# Varying a nanobody against an Rrf2 family regulator

An asparagine on a helix marks the site examined here, with glutamates, serines and leucines nearby. The target is an Rrf2 family transcriptional regulator from Candidatus Gottesmanbacteria, and the binder is a 114-residue nanobody (VHH).

Target sequence: MQPFMKISKREDFAIIFMSHLARQKSKEFLSLTKIAKSTGLSSFFLKHIALELKNKGLIESREGVIGGYRLKKSPGEISAAEILSAVSKEIVKTACYDGDCRLTSTKCICHSFWGRFNLKLASILNQVSLAEIAKI

Starting nanobody: QVQLVESGGGLVQAEGSLRLSCLVSGDVFGSASMGWYRQAPGKQREFVARIFTGGSITYADSVRGRFTISKDNSKKTLYLQMGSLQPEDTAVYYCRLIVWRPYWGQGTQVTVSS

Predicted starting complex, target first:
Amino acid sequence: MQPFMKISKREDFAIIFMSHLARQKSKEFLSLTKIAKSTGLSSFFLKHIALELKNKGLIESREGVIGGYRLKKSPGEISAAEILSAVSKEIVKTACYDGDCRLTSTKCICHSFWGRFNLKLASILNQVSLAEIAKI
Amino acid sequence: QVQLVESGGGLVQAEGSLRLSCLVSGDVFGSASMGWYRQAPGKQREFVARIFTGGSITYADSVRGRFTISKDNSKKTLYLQMGSLQPEDTAVYYCRLIVWRPYWGQGTQVTVSS
């Protein structure tokens, strides 16, 4: 049975990864191997997720024996929307999203409904900080 | 087409007060976390304050207790009330709004004389 809305591994892993970093009590860098072991997540996927999070300025990395990843911003400063948008281009994409309307052959007349739906989802995702997600 | 227009900057004496405003165009105001950043000459842009859609607020340590962020949903306006201003608060202040991606205003200059 499939849910109405499905969260991918990318969104799920991004939240888990960021929450794990937020729960660290020091500013030390945490190795990818240790993160993978603690979370049970694939190191391959975590490396891809980490790159996207780093590219959006949410985490920073350091090479070497004591290297790894840590948050670049405080957990209270980061919203769920910021984390998810780092790994996903869209909140919701529909069949008519590509522009042409099946009813009018031009601008989608359902646009205002789906646009409003996406704004309400963004509102929910912008209510919650990483500190709240990680319960710190 | 989201536009952010800051206003309220200017020259003020130390220990003075100033209120910055950021008017948000478009129907995204209720869906965004919003905040203020500042950039002093020769320095990197730094976080000042953020307000989430649920009303939670976070301040930078350097401004906690002196600055107050707020918003007026009916006017689609974000505010920063700045009190006890010091010369080191001199900077260009930027409004930032995030729905899914960030939007930035053009900035407004705040100059605090000693």

Numbering runs sequentially along each chain, not by an antibody scheme, and the target's asparagine is Asn126. All changes are in the binder, whose variable loops are CDR1, CDR2 and CDR3. Every structure and outcome here is computed, and none is measured.

## 1. A32S

A32S, in CDR1, is predicted to render the binder less potent than the starting design. The change adds a hydroxyl to a small side chain, but neither version can be placed reliably on the target, so no contact explains the loss. The starting design remains the best design so far.

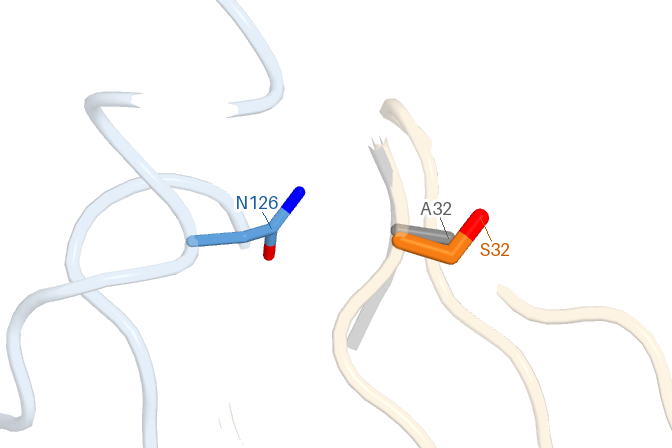
A32S is shown with target Asn126, with the old side chain in gray, the new one in orange and the target in blue. The close-ups each come from a single predicted structure, whose polar contacts are dashed; the description keeps to bonds found in a majority of the models.

## 2. T53K

For predicted binding, T53K in CDR2 is harmful. A short, branched side chain gives way to a long, positive one. The binder's placement is uncertain before and after, which leaves the cause open. Thr53 stays.

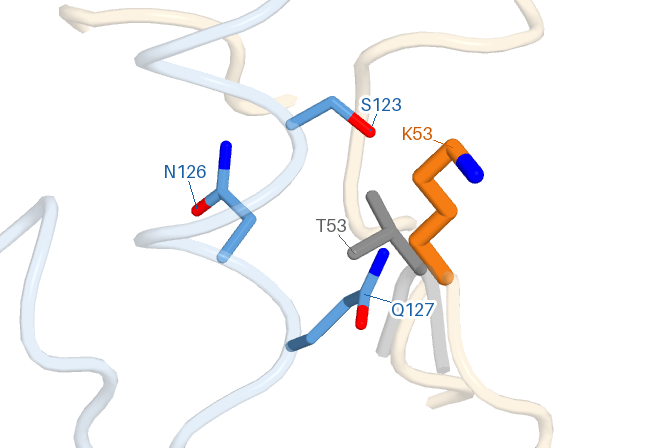
T53K is shown with target Ser123, Asn126 and Gln127.

## 3. G30S and S31A

The variant with G30S and S31A in CDR1, set against the best design so far, is modelled as a stronger binder. It also settles into a defined position. Binder Ser30 forms a backbone hydrogen bond to target Ser123, while binder Ala31 rests against target Leu119 and Ser123 and makes a backbone hydrogen bond to Asn126.

Replacing glycine may stiffen the loop, and alanine may suit the leucine better than a polar serine does. Neither change is tested alone, and both are carried forward.

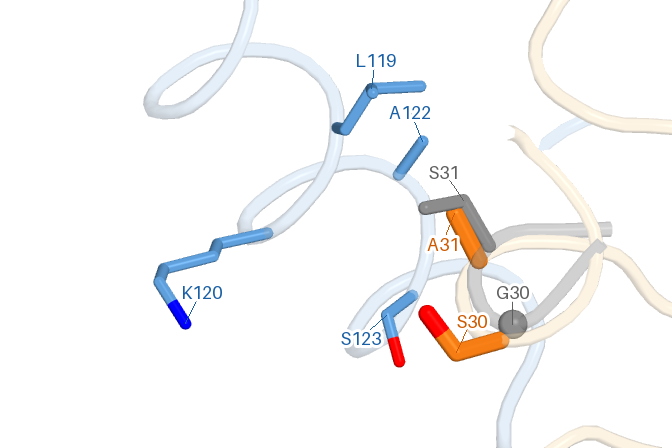
G30S and S31A are shown with target Leu119, Lys120, Ala122 and Ser123.

## 4. T53S

Under T53S, predicted affinity goes down. In the best design so far, binder Thr53 hydrogen-bonds to the target backbone at Ser123, Asn126 and Gln127, and lies against Ser123 and Asn126. With serine, the complex is no longer well defined. Serine keeps the hydroxyl but lacks the methyl group, which may fill space and hold that hydroxyl in position. Thr53 is retained.

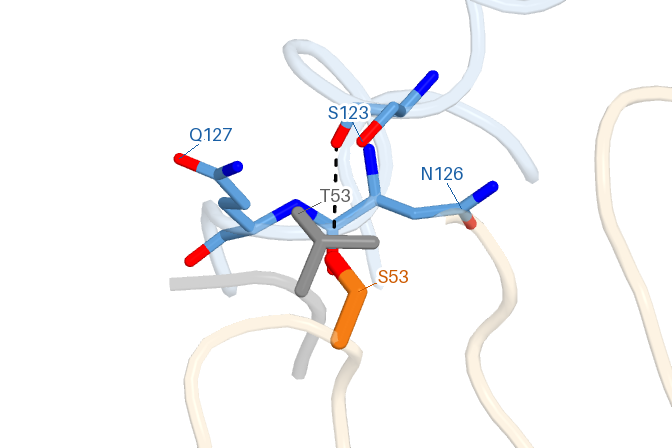
T53S appears beside target Ser123, Asn126 and Gln127.

## 5. S33R

The S33R variant's computed affinity decreases sharply. Ser33, in CDR1, sits against target Asn126 and hydrogen-bonds to it, whereas the arginine variant finds no dependable placement. Arginine is probably too large for so close an approach, and the change is dropped.

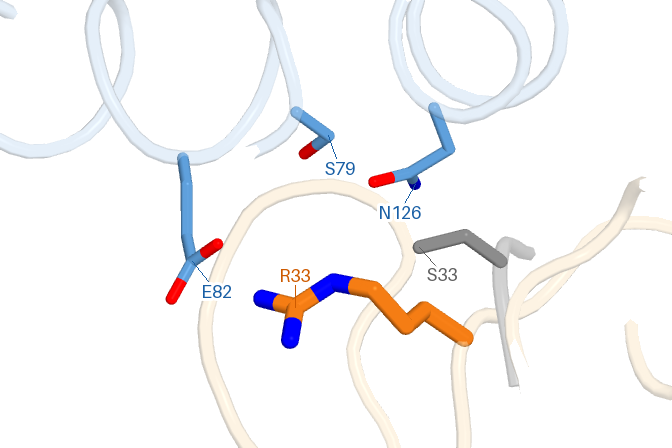
S33R is shown with target Ser79, Glu82 and Asn126.

## 6. F52N

F52N is predicted to make the binder far less potent. The ring of Phe52, in CDR2, covers target Ser79 and the stretch from Asn126 to Ser129. With asparagine there, the binder's position becomes uncertain. A small polar amide presumably cannot replace that broad, flat surface, so Phe52 stays.

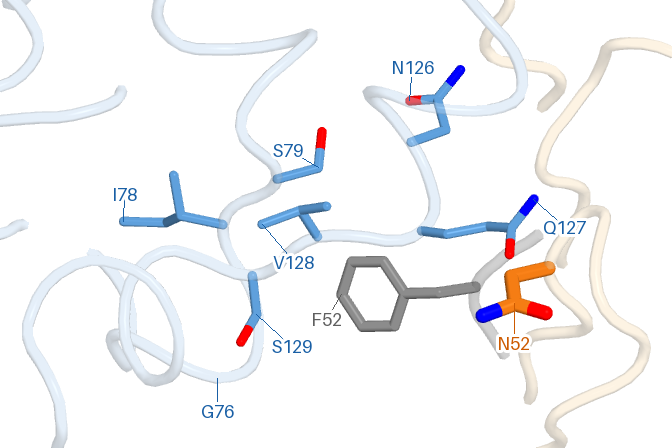
F52N is shown with target Gly76, Ile78, Ser79 and Asn126 through Ser129.

## 7. R96M

For modelled binding, R96M in CDR3 is beneficial. Binder Arg96 forms a salt bridge with target Glu82 but also lies near the positive charge of target Lys73. Met96 has no persistent contact with the target.

The gain may come from relieving repulsion, at an affordable cost because binder Arg50 can also pair with Glu82. A salt bridge has to be weighed against the other charges around it. Met96 is carried forward.

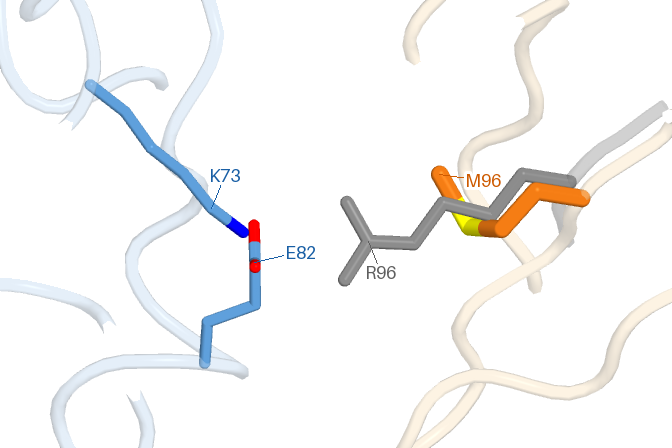
R96M is shown with target Lys73 and Glu82.

## 8. I98F

Compared with the best design so far, the I98F variant is predicted to be a much stronger binder. Ile98, in CDR3, touches target Glu82 and makes a backbone hydrogen bond to target Asn126. Phe98 keeps both interactions and also reaches target Ala81. The larger ring probably fills room beside the small alanine that isoleucine leaves empty. Phe98 joins the design.

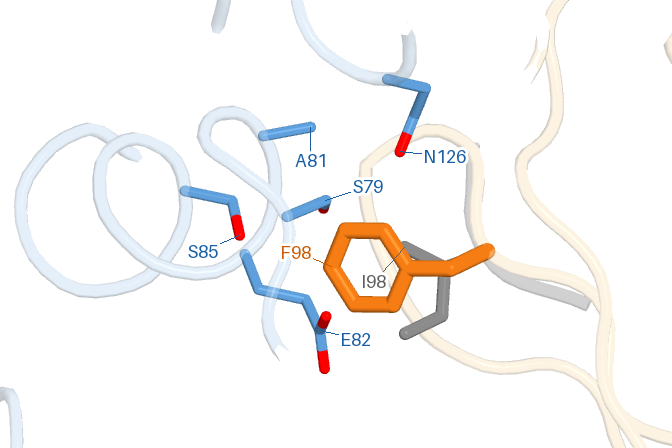
I98F is shown with target Ser79, Ala81, Glu82, Ser85 and Asn126.

## 9. R50Y and F52N

Under R50Y and F52N together, expected affinity falls steeply. Arg50, in CDR2, supplies a salt bridge to target Glu82 and a hydrogen bond to the backbone of Glu77, while binder Phe52 spans target Ile78, Ser79 and Asn126 through Ser129. Neither replacement keeps a lasting hold on the target.

The binder shifts. Its Ser30, Ala31 and Ser33 lose contacts, its Val28 and Val99 meet target Leu119, and its Trp100 meets target Ala122. F52N is already very damaging alone, so the share due to R50Y is unclear. Neither is kept.

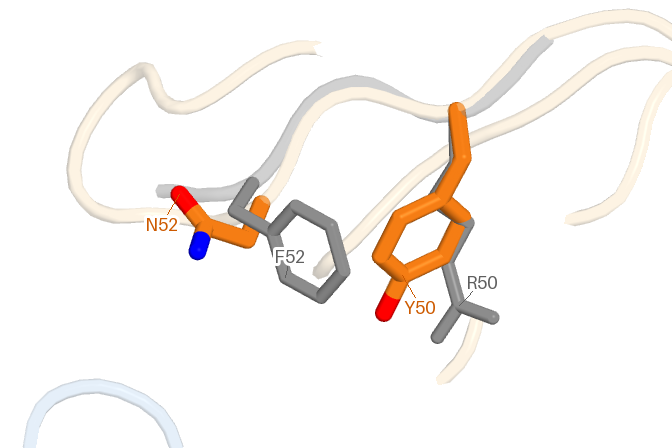
R50Y and F52N are shown with the old binder laid onto the new pose, with no target residue near enough to draw.

## 10. F52Y and T53S

With F52Y and T53S, the variant's predicted affinity decreases. Binder Tyr52 preserves the ring's contacts and adds hydrogen bonds to the target backbone at Gly76 and Ile78. Binder Ser53 still hydrogen-bonds to the target but no longer lies against its Ser123. Backbone hydrogen bonds from binder Ser30 to target Ser123 and from binder Trp100 to target Ser85 also disappear.

The earlier T53S result suggests that serine contributes to the loss, while the effect of tyrosine alone is unknown. Both changes are set aside.

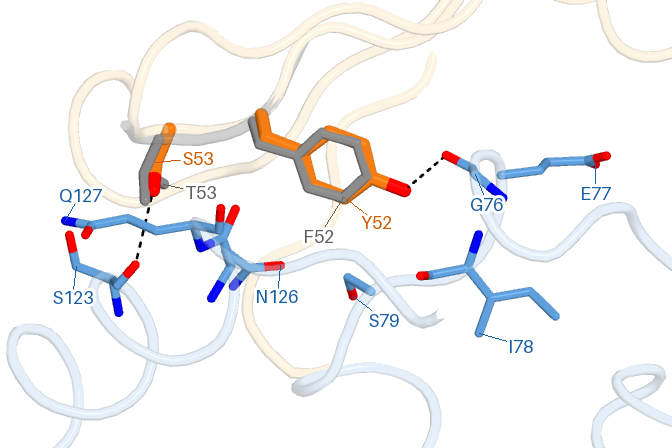
F52Y and T53S are shown with target Gly76 through Ser79, Ser123, Asn126 and Gln127.

## 11. R50E

R50E leaves the binder far less potent in the prediction. It puts a negative charge where arginine pairs with target Glu82 and bonds to the backbone of Glu77, and the variant has no reliable placement. Repulsion from these glutamates, on top of the lost salt bridge, is a likely cause. Arg50 stays.

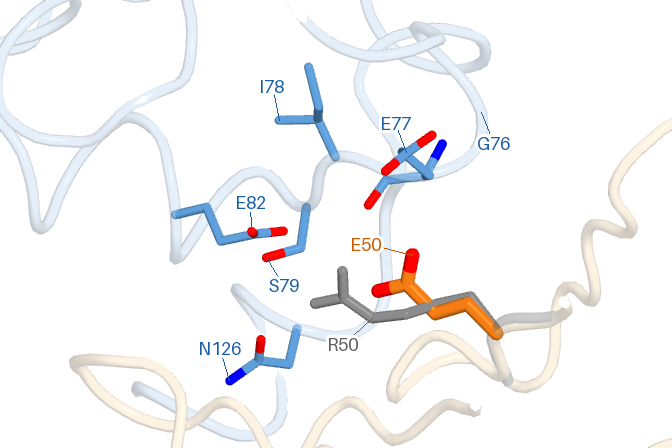
The R50E variant is laid onto the earlier design's pose, beside target Gly76 through Ser79, Glu82 and Asn126.

## 12. T58V

For computed binding, T58V in CDR2 is essentially inconsequential. Binder Thr58 touches target Gly76 and hydrogen-bonds to its backbone. Valine, similar in shape, keeps the contact without the bond. That bond seems to be worth little, perhaps because water competes for it. With no clear gain, Thr58 remains.

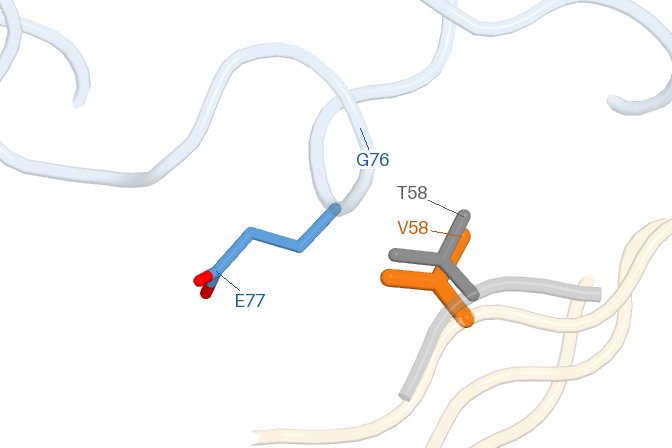
T58V is shown with target Gly76 and Glu77.

## 13. F52I and T53S

The variant with F52I and T53S is modelled as a much weaker binder than the best design so far. Both new residues touch only target Gln127, giving up the ring's broad coverage and the threonine's hydrogen bonds. Binder Ser33 loses target Asn126, and binder Thr58 loses its bond to target Gly76 while gaining contact with Glu77.

Hydrophobicity alone appears insufficient at position 52, although the accompanying serine complicates that inference. Neither change is kept.

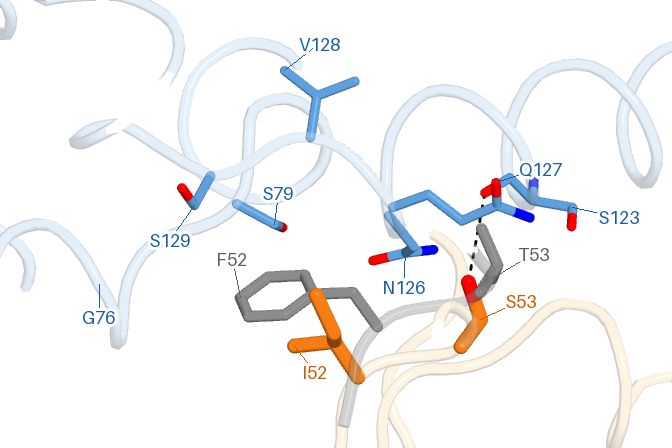
F52I and T53S are shown with target Gly76, Ser79, Ser123 and Asn126 through Ser129.

## 14. G54Y

Under G54Y, predicted affinity drops. Gly54, in CDR2, only grazes target Gln127. Tyrosine lies against target Gly76 and Gln127 through Ser129, and hydrogen-bonds to the Gly76 backbone. Binder Val28 and Phe52 gain contacts too.

However, binder Ser30 and Ser33 lose hydrogen bonds, binder Ala31 leaves target Leu119, and binder Arg50 approaches the like charge of target Lys73. Making room for the ring seems to cost more elsewhere than it gains locally. Gly54 stays.

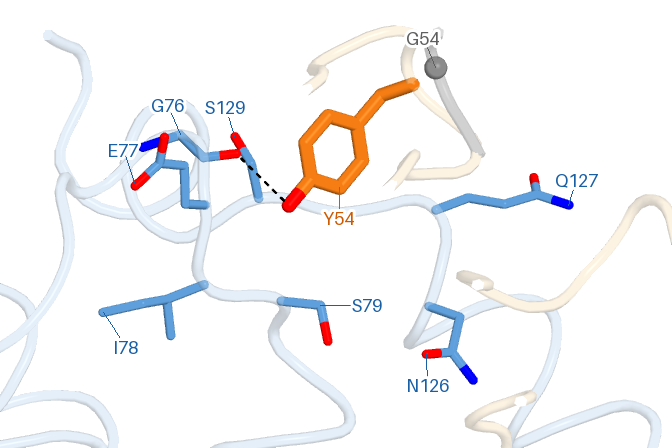
G54Y is shown with the old binder laid onto the new pose, beside target Gly76 through Ser79, Asn126, Gln127 and Ser129.

## 15. F98I and V99F

With F98I and V99F in CDR3, the variant's computed affinity decreases greatly. Binder Ile98 gives up target Ala81. Binder Phe99 keeps valine's backbone hydrogen bond to target Asn126 and adds contact with Leu119 and Ala122. Binder Trp100 gains packing against target Ser88 and Lys89, while binder Ser30 loses its bond to target Ser123.

Undoing the favorable I98F probably explains much of the loss, and a ring next door does not compensate. V99F is not tested alone, and neither change is kept.

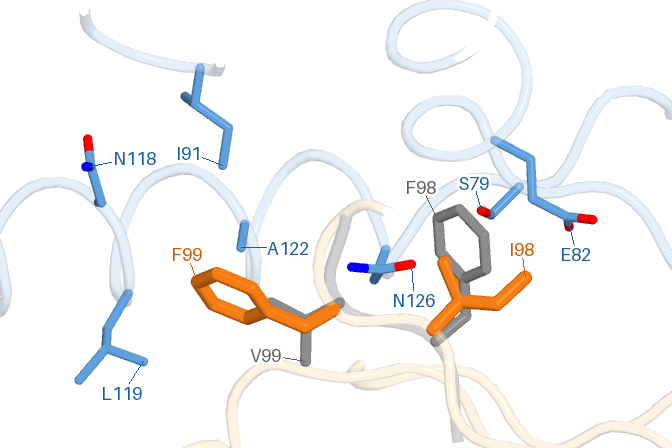
F98I and V99F are shown with target Ser79, Glu82, Ile91, Asn118, Leu119, Ala122 and Asn126.

## The resulting design

The best design overall is variant 8, carrying G30S, S31A, R96M and I98F. It is predicted to bind far better than the starting nanobody, with a confidently modelled interface.

Final sequence: QVQLVESGGGLVQAEGSLRLSCLVSGDVFSAASMGWYRQAPGKQREFVARIFTGGSITYADSVRGRFTISKDNSKKTLYLQMGSLQPEDTAVYYCMLFVWRPYWGQGTQVTVSS

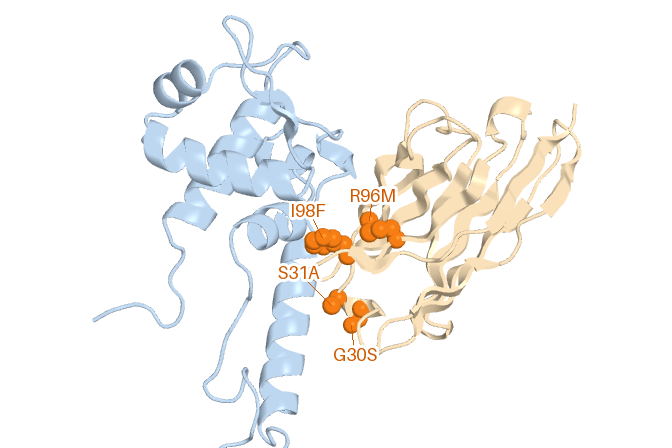
The whole final complex is shown with the target in pale blue, the binder in pale orange and the side chains that differ from the start as orange spheres.

## What this target wants from a binder

The predictions favor a binder that surrounds target Asn126 with all three loops, often through backbone hydrogen bonds. In CDR1 they favor small residues: Ser30 and Ala31 together against the helix bearing target Leu119 and Ser123, and Ser33 beside the asparagine.

In CDR2 they favor a positive Arg50 facing target Glu82, a flat aromatic Phe52, Thr53 with both its hydroxyl and its methyl, and glycine over tyrosine at 54. Position 58 accepts threonine or valine.

In CDR3, neutral methionine is preferred to arginine at 96, and Phe98 covers target Ala81 and Glu82. Binder Trp100 lies against a patch that includes target Leu84, Ile91 and Leu125, and framework Phe47 meets target Glu77, though neither binder residue is varied.

The predictions argue against bulk at binder positions 33 and 54, negative charge at 50, loss of the ring at 52 or 98, and new contacts gained at the expense of the existing fit.